Engineer: The target is a bacterial phosphoribosylglycinamide formyltransferase: MKNKKKIVVFASGSGSSFENICKKFSKVNFIEITKLYCNNNKAFVIERAKKQGIESFVFQNEDLANKKILMDLQNVNPDLIVLAGFLKKIPADIINKFNKRIINIHPSLLPKYGGNGMYGLKVHEKVIENKEKETGFTIHYVDKNYDEGDIIFQKKLTIKTKNPIELAKEVLKMEHKYYPEIILKCLNEDKS

The starting design is a 63-residue minibinder: DDEQIKKLVINTLESFEENGYNKDEFEDDAQYLQELAVLTDSKELQEFILKVIKYMKKKVEEQ

This is the structural model for those sequences.
Amino acid sequence: MKNKKKIVVFASGSGSSFENICKKFSKVNFIEITKLYCNNNKAFVIERAKKQGIESFVFQNEDLANKKILMDLQNVNPDLIVLAGFLKKIPADIINKFNKRIINIHPSLLPKYGGNGMYGLKVHEKVIENKEKETGFTIHYVDKNYDEGDIIFQKKLTIKTKNPIELAKEVLKMEHKYYPEIILKCLNEDKS
Amino acid sequence: DDEQIKKLVINTLESFEENGYNKDEFEDDAQYLQELAVLTDSKELQEFILKVIKYMKKKVEEQ
């Protein structure tokens, strides 16, 4: 095993998706989760990374504009940048440098309920408010237009609740099932 | 577990108060607390977290 595939993860909160990714890949010896990037020093994901022996880069929101994160990413040189509950916009210089190597998971059937300000529980609130029959999640490449990169995978579910927290739980459970599978597919797909 | 989630919520609120009810900090904290509410099955804990968020929003608005 000479060339491990390196993943980095960006997260903002509890890190349940980060922990799920770590557990799913714990027995996959050609994959290394090299570093966690987190914008919130209060976020529990930092403790999850410490428990897994994974280095975390905790940064201030202003650091998205000052090249500090880009320079650190270039030193790591990851094969894939995985956004998992990351709530800030990835700056264009990072997107340009890591073109087609940044993926995100969004808790709606894009292009519906995407764009600026549509994240977390707000997505599920809006879906219920508009009386949608179906929701789901979308895994996509990140480009400079928030939530508008090429779609990699989508999964639908039927809405059976009027409670946004319960809907969020259902979507998150589906995200946990599929995101590691799609990450692995992205890493195994030959770019040639 | 729910006791850990409750501790994280309280620690977040205490840090927010110590830092002077900062509006930008509130935005990040609110999203984090909403995520914590998704992770529990306890209706009482969910309601507590939503009340904490509402309280924090009110304090930011009073600045």

How does it sit?

Analyst: Structures and outcomes here are all computed, with no binder made or measured. Binder helix 2 supplies most contacts: Y32 and E35 meet the target's G13 region, Q31 and Q34 reach target L87, Y119 and L121, and acidic side chains pair with target K42 and K88. Helix 1 lies against target F44, the loop after helix 2 meets target K169, and helix 3 touches target I165.

Engineer: With that as the reference, what does D24E in helix 2 do?

Analyst: Computed binding is about level. Neither acid holds a steady target contact, so the extra length seems to offer nothing. The reference stays.

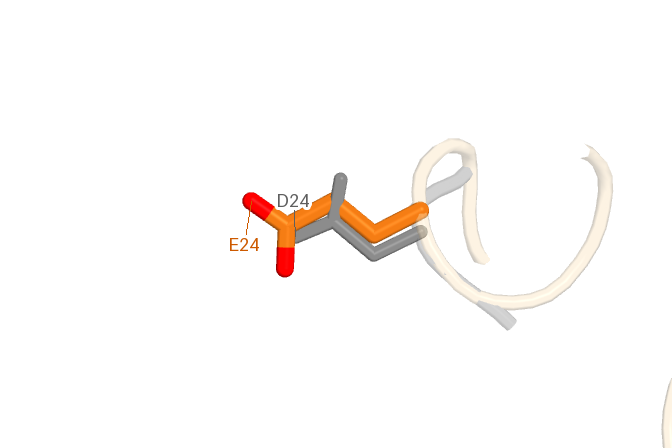
D24E has no target residue near enough to draw; close-ups show old side chains in gray, new ones in orange and target residues in blue. Only one of the repeated predictions is pictured each time, with dashes for its possible hydrogen bonds; the description keeps to bonds found in a majority of the models.

Engineer: And L39D, at the end of helix 2?

Analyst: It comes out ahead in the prediction. Leucine only grazes target S14, S16, K169 and L172, whereas aspartate hydrogen-bonds to S14. This spot probably suits a polar acceptor better than a loosely seated hydrocarbon. This candidate becomes the reference.

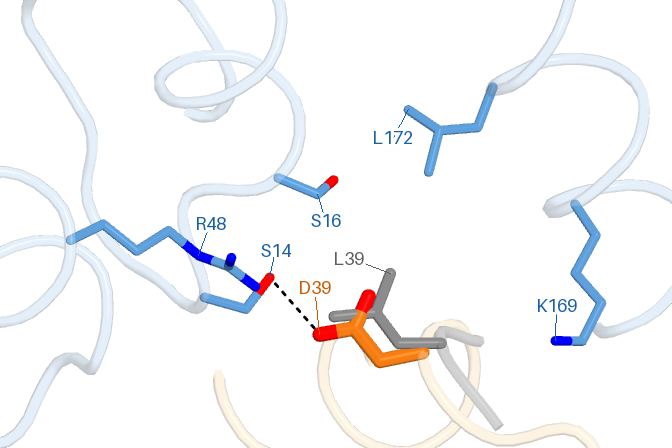
L39D with target S14, S16, R48, K169 and L172.

Engineer: What about L36Q in helix 2 with D41Y in the following loop?

Analyst: Computed binding goes down sharply. Tyrosine rests against target K169 but cannot replace aspartate's salt bridge, while position 36 just brushes target S14 either way. Binder Y32 also loses its hydrogen bond to the target F44 backbone. Either change could be responsible, and neither is kept.

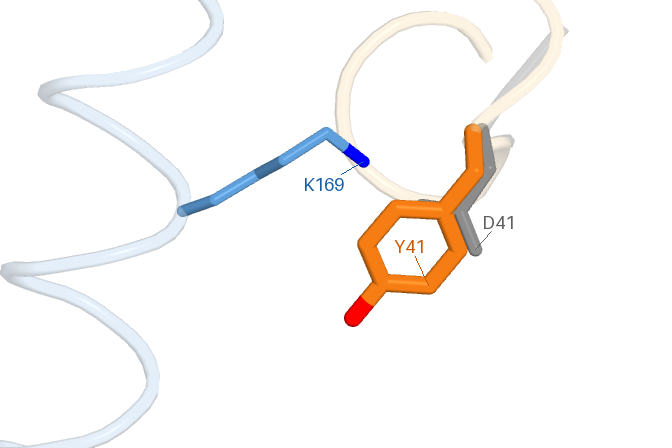
D41Y with target K169.

Engineer: Suppose D39Y comes with D41Q?

Analyst: That candidate is far less likely to bind, by the model. Tyrosine trades the hydrogen bond to target S14 for contact with S16, and glutamine gives up the salt bridge to target K169. Both polar links may matter, but their effects are not separated.

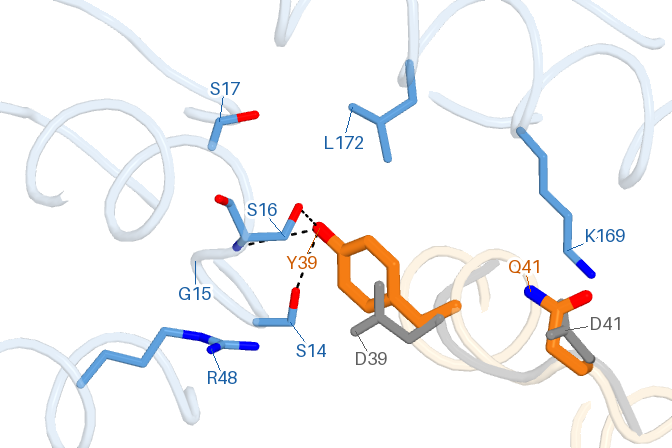
D39Y and D41Q with target residues including S14, S16 and K169.

Engineer: How about F16W in helix 1 and D28W in helix 2?

Analyst: They fall far behind in the prediction. Binder D28 hydrogen-bonds to target N61 and pairs with K88; tryptophan instead lies against target N39 and K88. Position 16 loses its faint touch on target K42. Bulk may be a poor substitute for D28's polar bonds, though F16W could contribute.

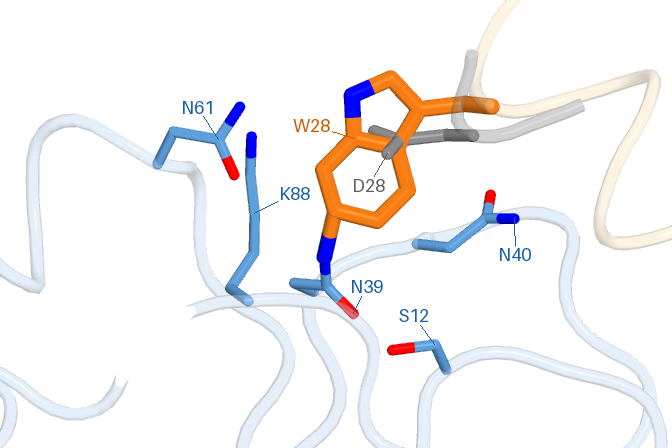
D28W with target residues including N39, N61 and K88.

Engineer: What does Q46M do in helix 3?

Analyst: It is predicted to impair binding greatly. Both side chains contact target I165, so the local contacts don't explain it. Elsewhere, binder D39 gains a salt bridge to target R48, but links to target K42 and N61 are lost, perhaps through a shift in seating. Q46 stays.

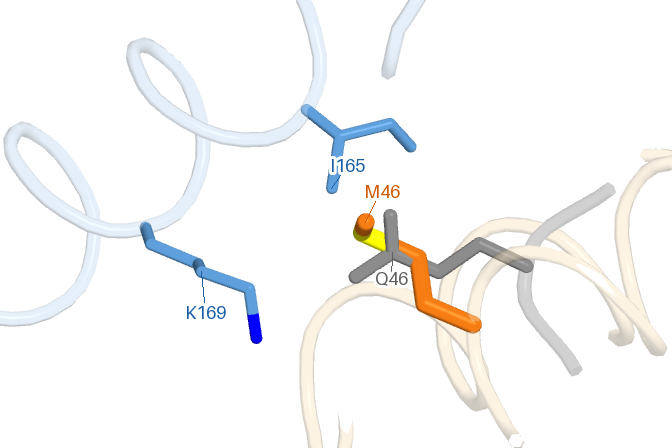
Q46M with target I165 and K169.

Engineer: And Q31F with Q34F, midway along helix 2?

Analyst: Computed binding goes up. F31 keeps target L87 and exchanges Y119 for S12, G85 and G120. F34 keeps target L121 and adds G120 and A168. Flat rings plausibly cover these glycines and nonpolar side chains better than amides do, though neither change is isolated. Binder D39 also pairs with target R48, and binder L50 reaches target I165. Both phenylalanines join L39D in the reference.

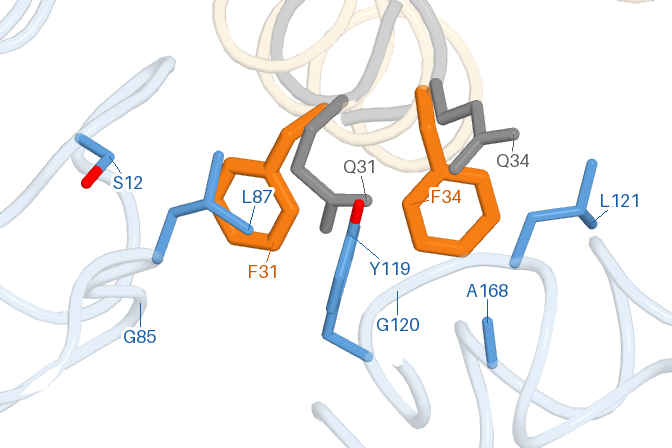
Q31F and Q34F with target residues including G85, L87, G120, L121 and A168.

Engineer: What happens with E35I and D39A?

Analyst: The candidate is far inferior by the score. In the reference, both acids hydrogen-bond to target S14, and D39 pairs with target R48. Removing them may unseat the helix, but the model cannot place this binder reliably, so its contacts are unknown.

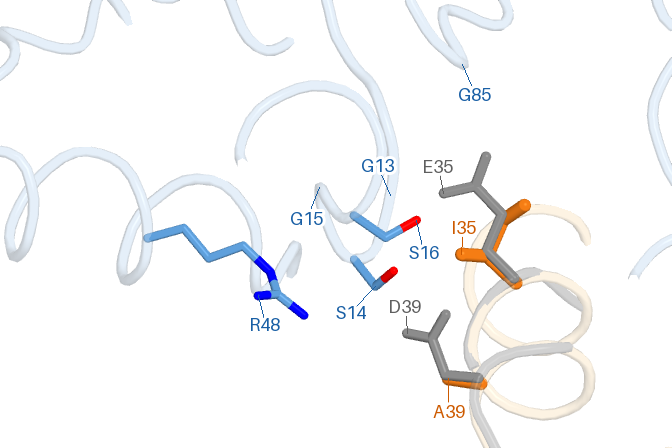
E35I and D39A with target residues including G13, S14 and R48.

Engineer: And Y32Q with D39P?

Analyst: Computed binding drops steeply. Binder Y32 spans target G13, S14, K42, A43 and F44, bonding to the K42 and F44 backbones. Glutamine keeps only part of that, losing F44 entirely. Proline forfeits the links to target S14 and R48 and may distort the helix end. Either loss could account for it.

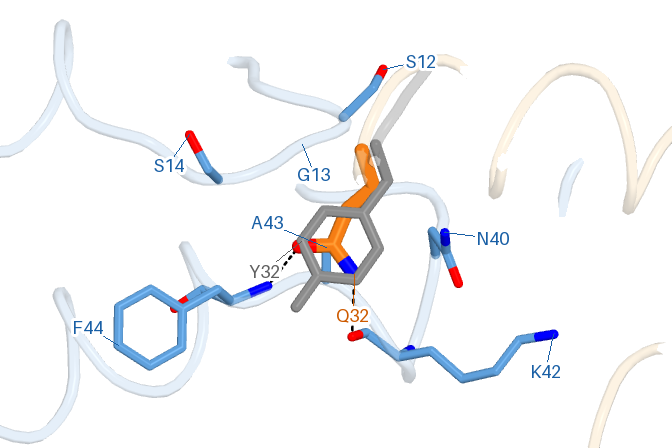
Y32Q with target residues including G13, K42, A43 and F44.

Engineer: What about D1M at the N-terminus, with E25D and E35S in helix 2?

Analyst: The prediction is essentially unchanged. Methionine reaches target F44, the shorter D25 loses the salt bridge to target K42, and serine preserves the bond to the target S14 backbone. Gains and losses may cancel, or all may be small. None is carried forward from this candidate.

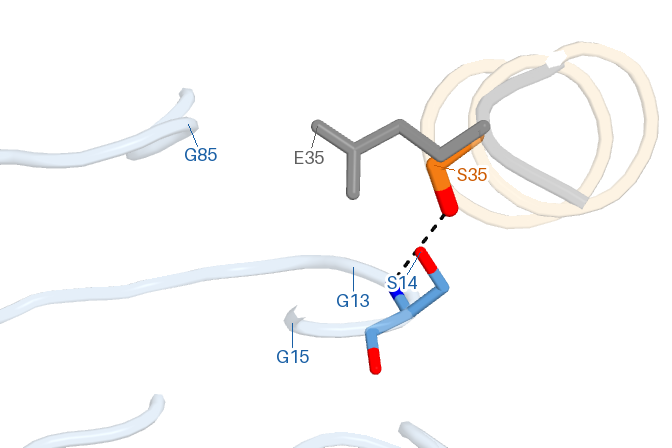
E35S with target G13, S14, G15 and G85.

Engineer: How do D28L and V38Y, both in helix 2, fare?

Analyst: They come out behind in the prediction. Leucine touches target N39 and L87 but gives up the bonds to N61 and K88. Tyrosine contacts target A168 and L172 and hydrogen-bonds to the L121 backbone. This pair alone cannot show which change is costly.

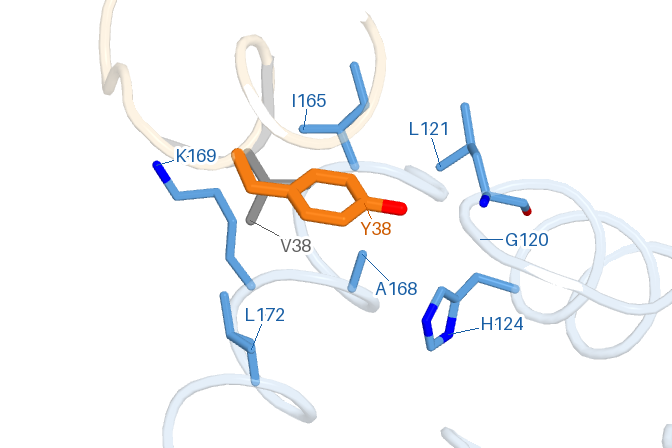
V38Y with target residues including L121, A168, K169 and L172.

Engineer: And V38Y alone?

Analyst: It roughly ties with the reference by the score, which points to D28L as the pair's liability. Tyrosine again bonds to the target L121 backbone, but binder F34 loses target G120 and A168, so the rings may compete for one surface. Valine stays.

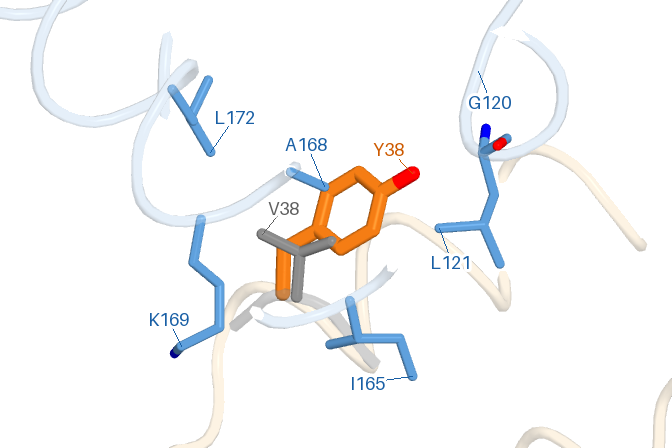
V38Y with target residues including G120, L121 and A168.

Engineer: What about V38I with K43R in helix 3?

Analyst: Computed binding hardly moves. Isoleucine adds contact with target A168 and retains the main-chain bond to K169, while arginine pairs with target E166 just as lysine does. These conservative changes seem to do the same jobs, and the reference holds.

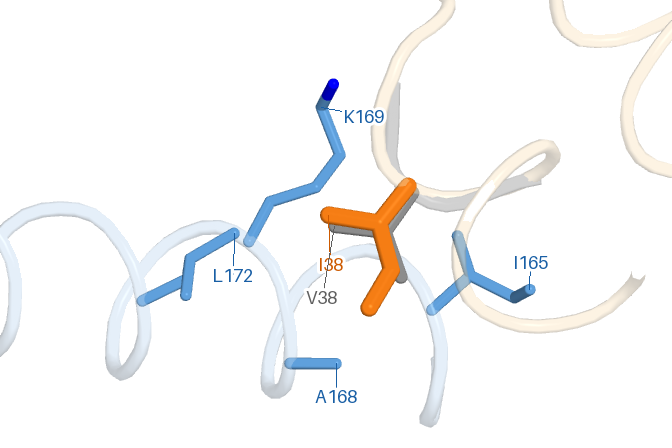
V38I with target I165, A168, K169 and L172.

Engineer: And T12R in helix 1, together with F31L and D39Y?

Analyst: By the model, binding becomes much less likely. Leucine retains only target L87 from the ring's contacts, and tyrosine loses target S14 and R48 without finding a steady partner. Arginine leans on target K42, while binder Q4 and L8 leave target F44. Several patches suffer together, so no single change takes the blame.

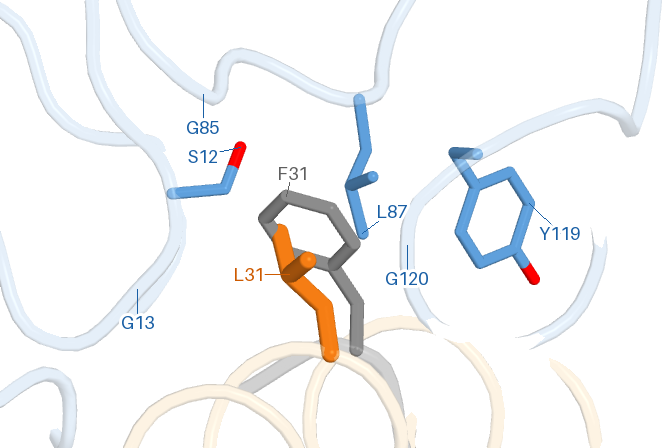
F31L with target residues including S12, G85, L87 and G120.

Engineer: What do D1M, D24E and D39E do together?

Analyst: They are predicted to improve binding. Methionine adds a nonpolar contact with target F44, and E24 still has no steady partner. E39 keeps the links to target S14 and R48, while binder E35 gains a further bond to S14 and binder V38 regains target A168. The longer acid may let the helix settle, but the credit cannot be divided. All three enter the reference.

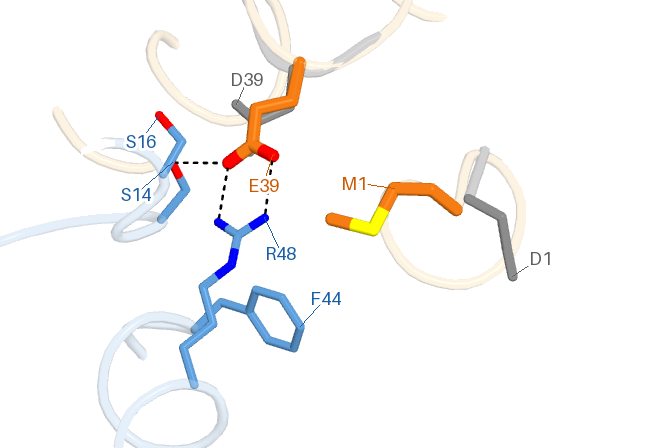
D39E and D1M with target S14, S16, F44 and R48.

Engineer: Which design is best overall?

Analyst: That one, which differs from the start by D1M, D24E, Q31F, Q34F and L39E. It is far ahead of the start in the prediction, with a confidently modelled interface: MDEQIKKLVINTLESFEENGYNKEEFEDDAFYLFELAVETDSKELQEFILKVIKYMKKKVEEQ

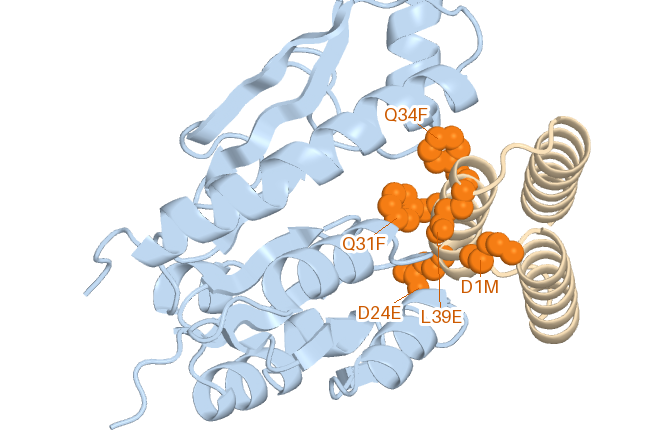
The whole final complex, with the target pale blue, the binder pale orange and side chains that differ from the start as orange spheres.

Engineer: So what does this target want from a binder?

Analyst: The predictions favor a helix with aromatic residues flanked by acids. Binder F31 and F34 cover the target's L87, G120 and L121 region, and binder Y32 bridges the target's G13 and F44 regions. Position 39 suits an acid facing target S14 and R48, and position 35 a hydrogen-bonding group for the S14 backbone. Binder E25 and D29 pair with target K42, D28 with target K88, and D41 with target K169.

Around these, the favored design sets binder M1, Q4 and L8 against target F44, Q46 and L50 against target I165, and a positive charge at 43 beside target E166. Positions 24 and 38 tolerate some variation. The predictions disfavor methionine at 46 and, with less certainty because the changes come in groups, shrinking the rings at 31 and 32 or replacing the acids at 28, 39 and 41 with uncharged side chains.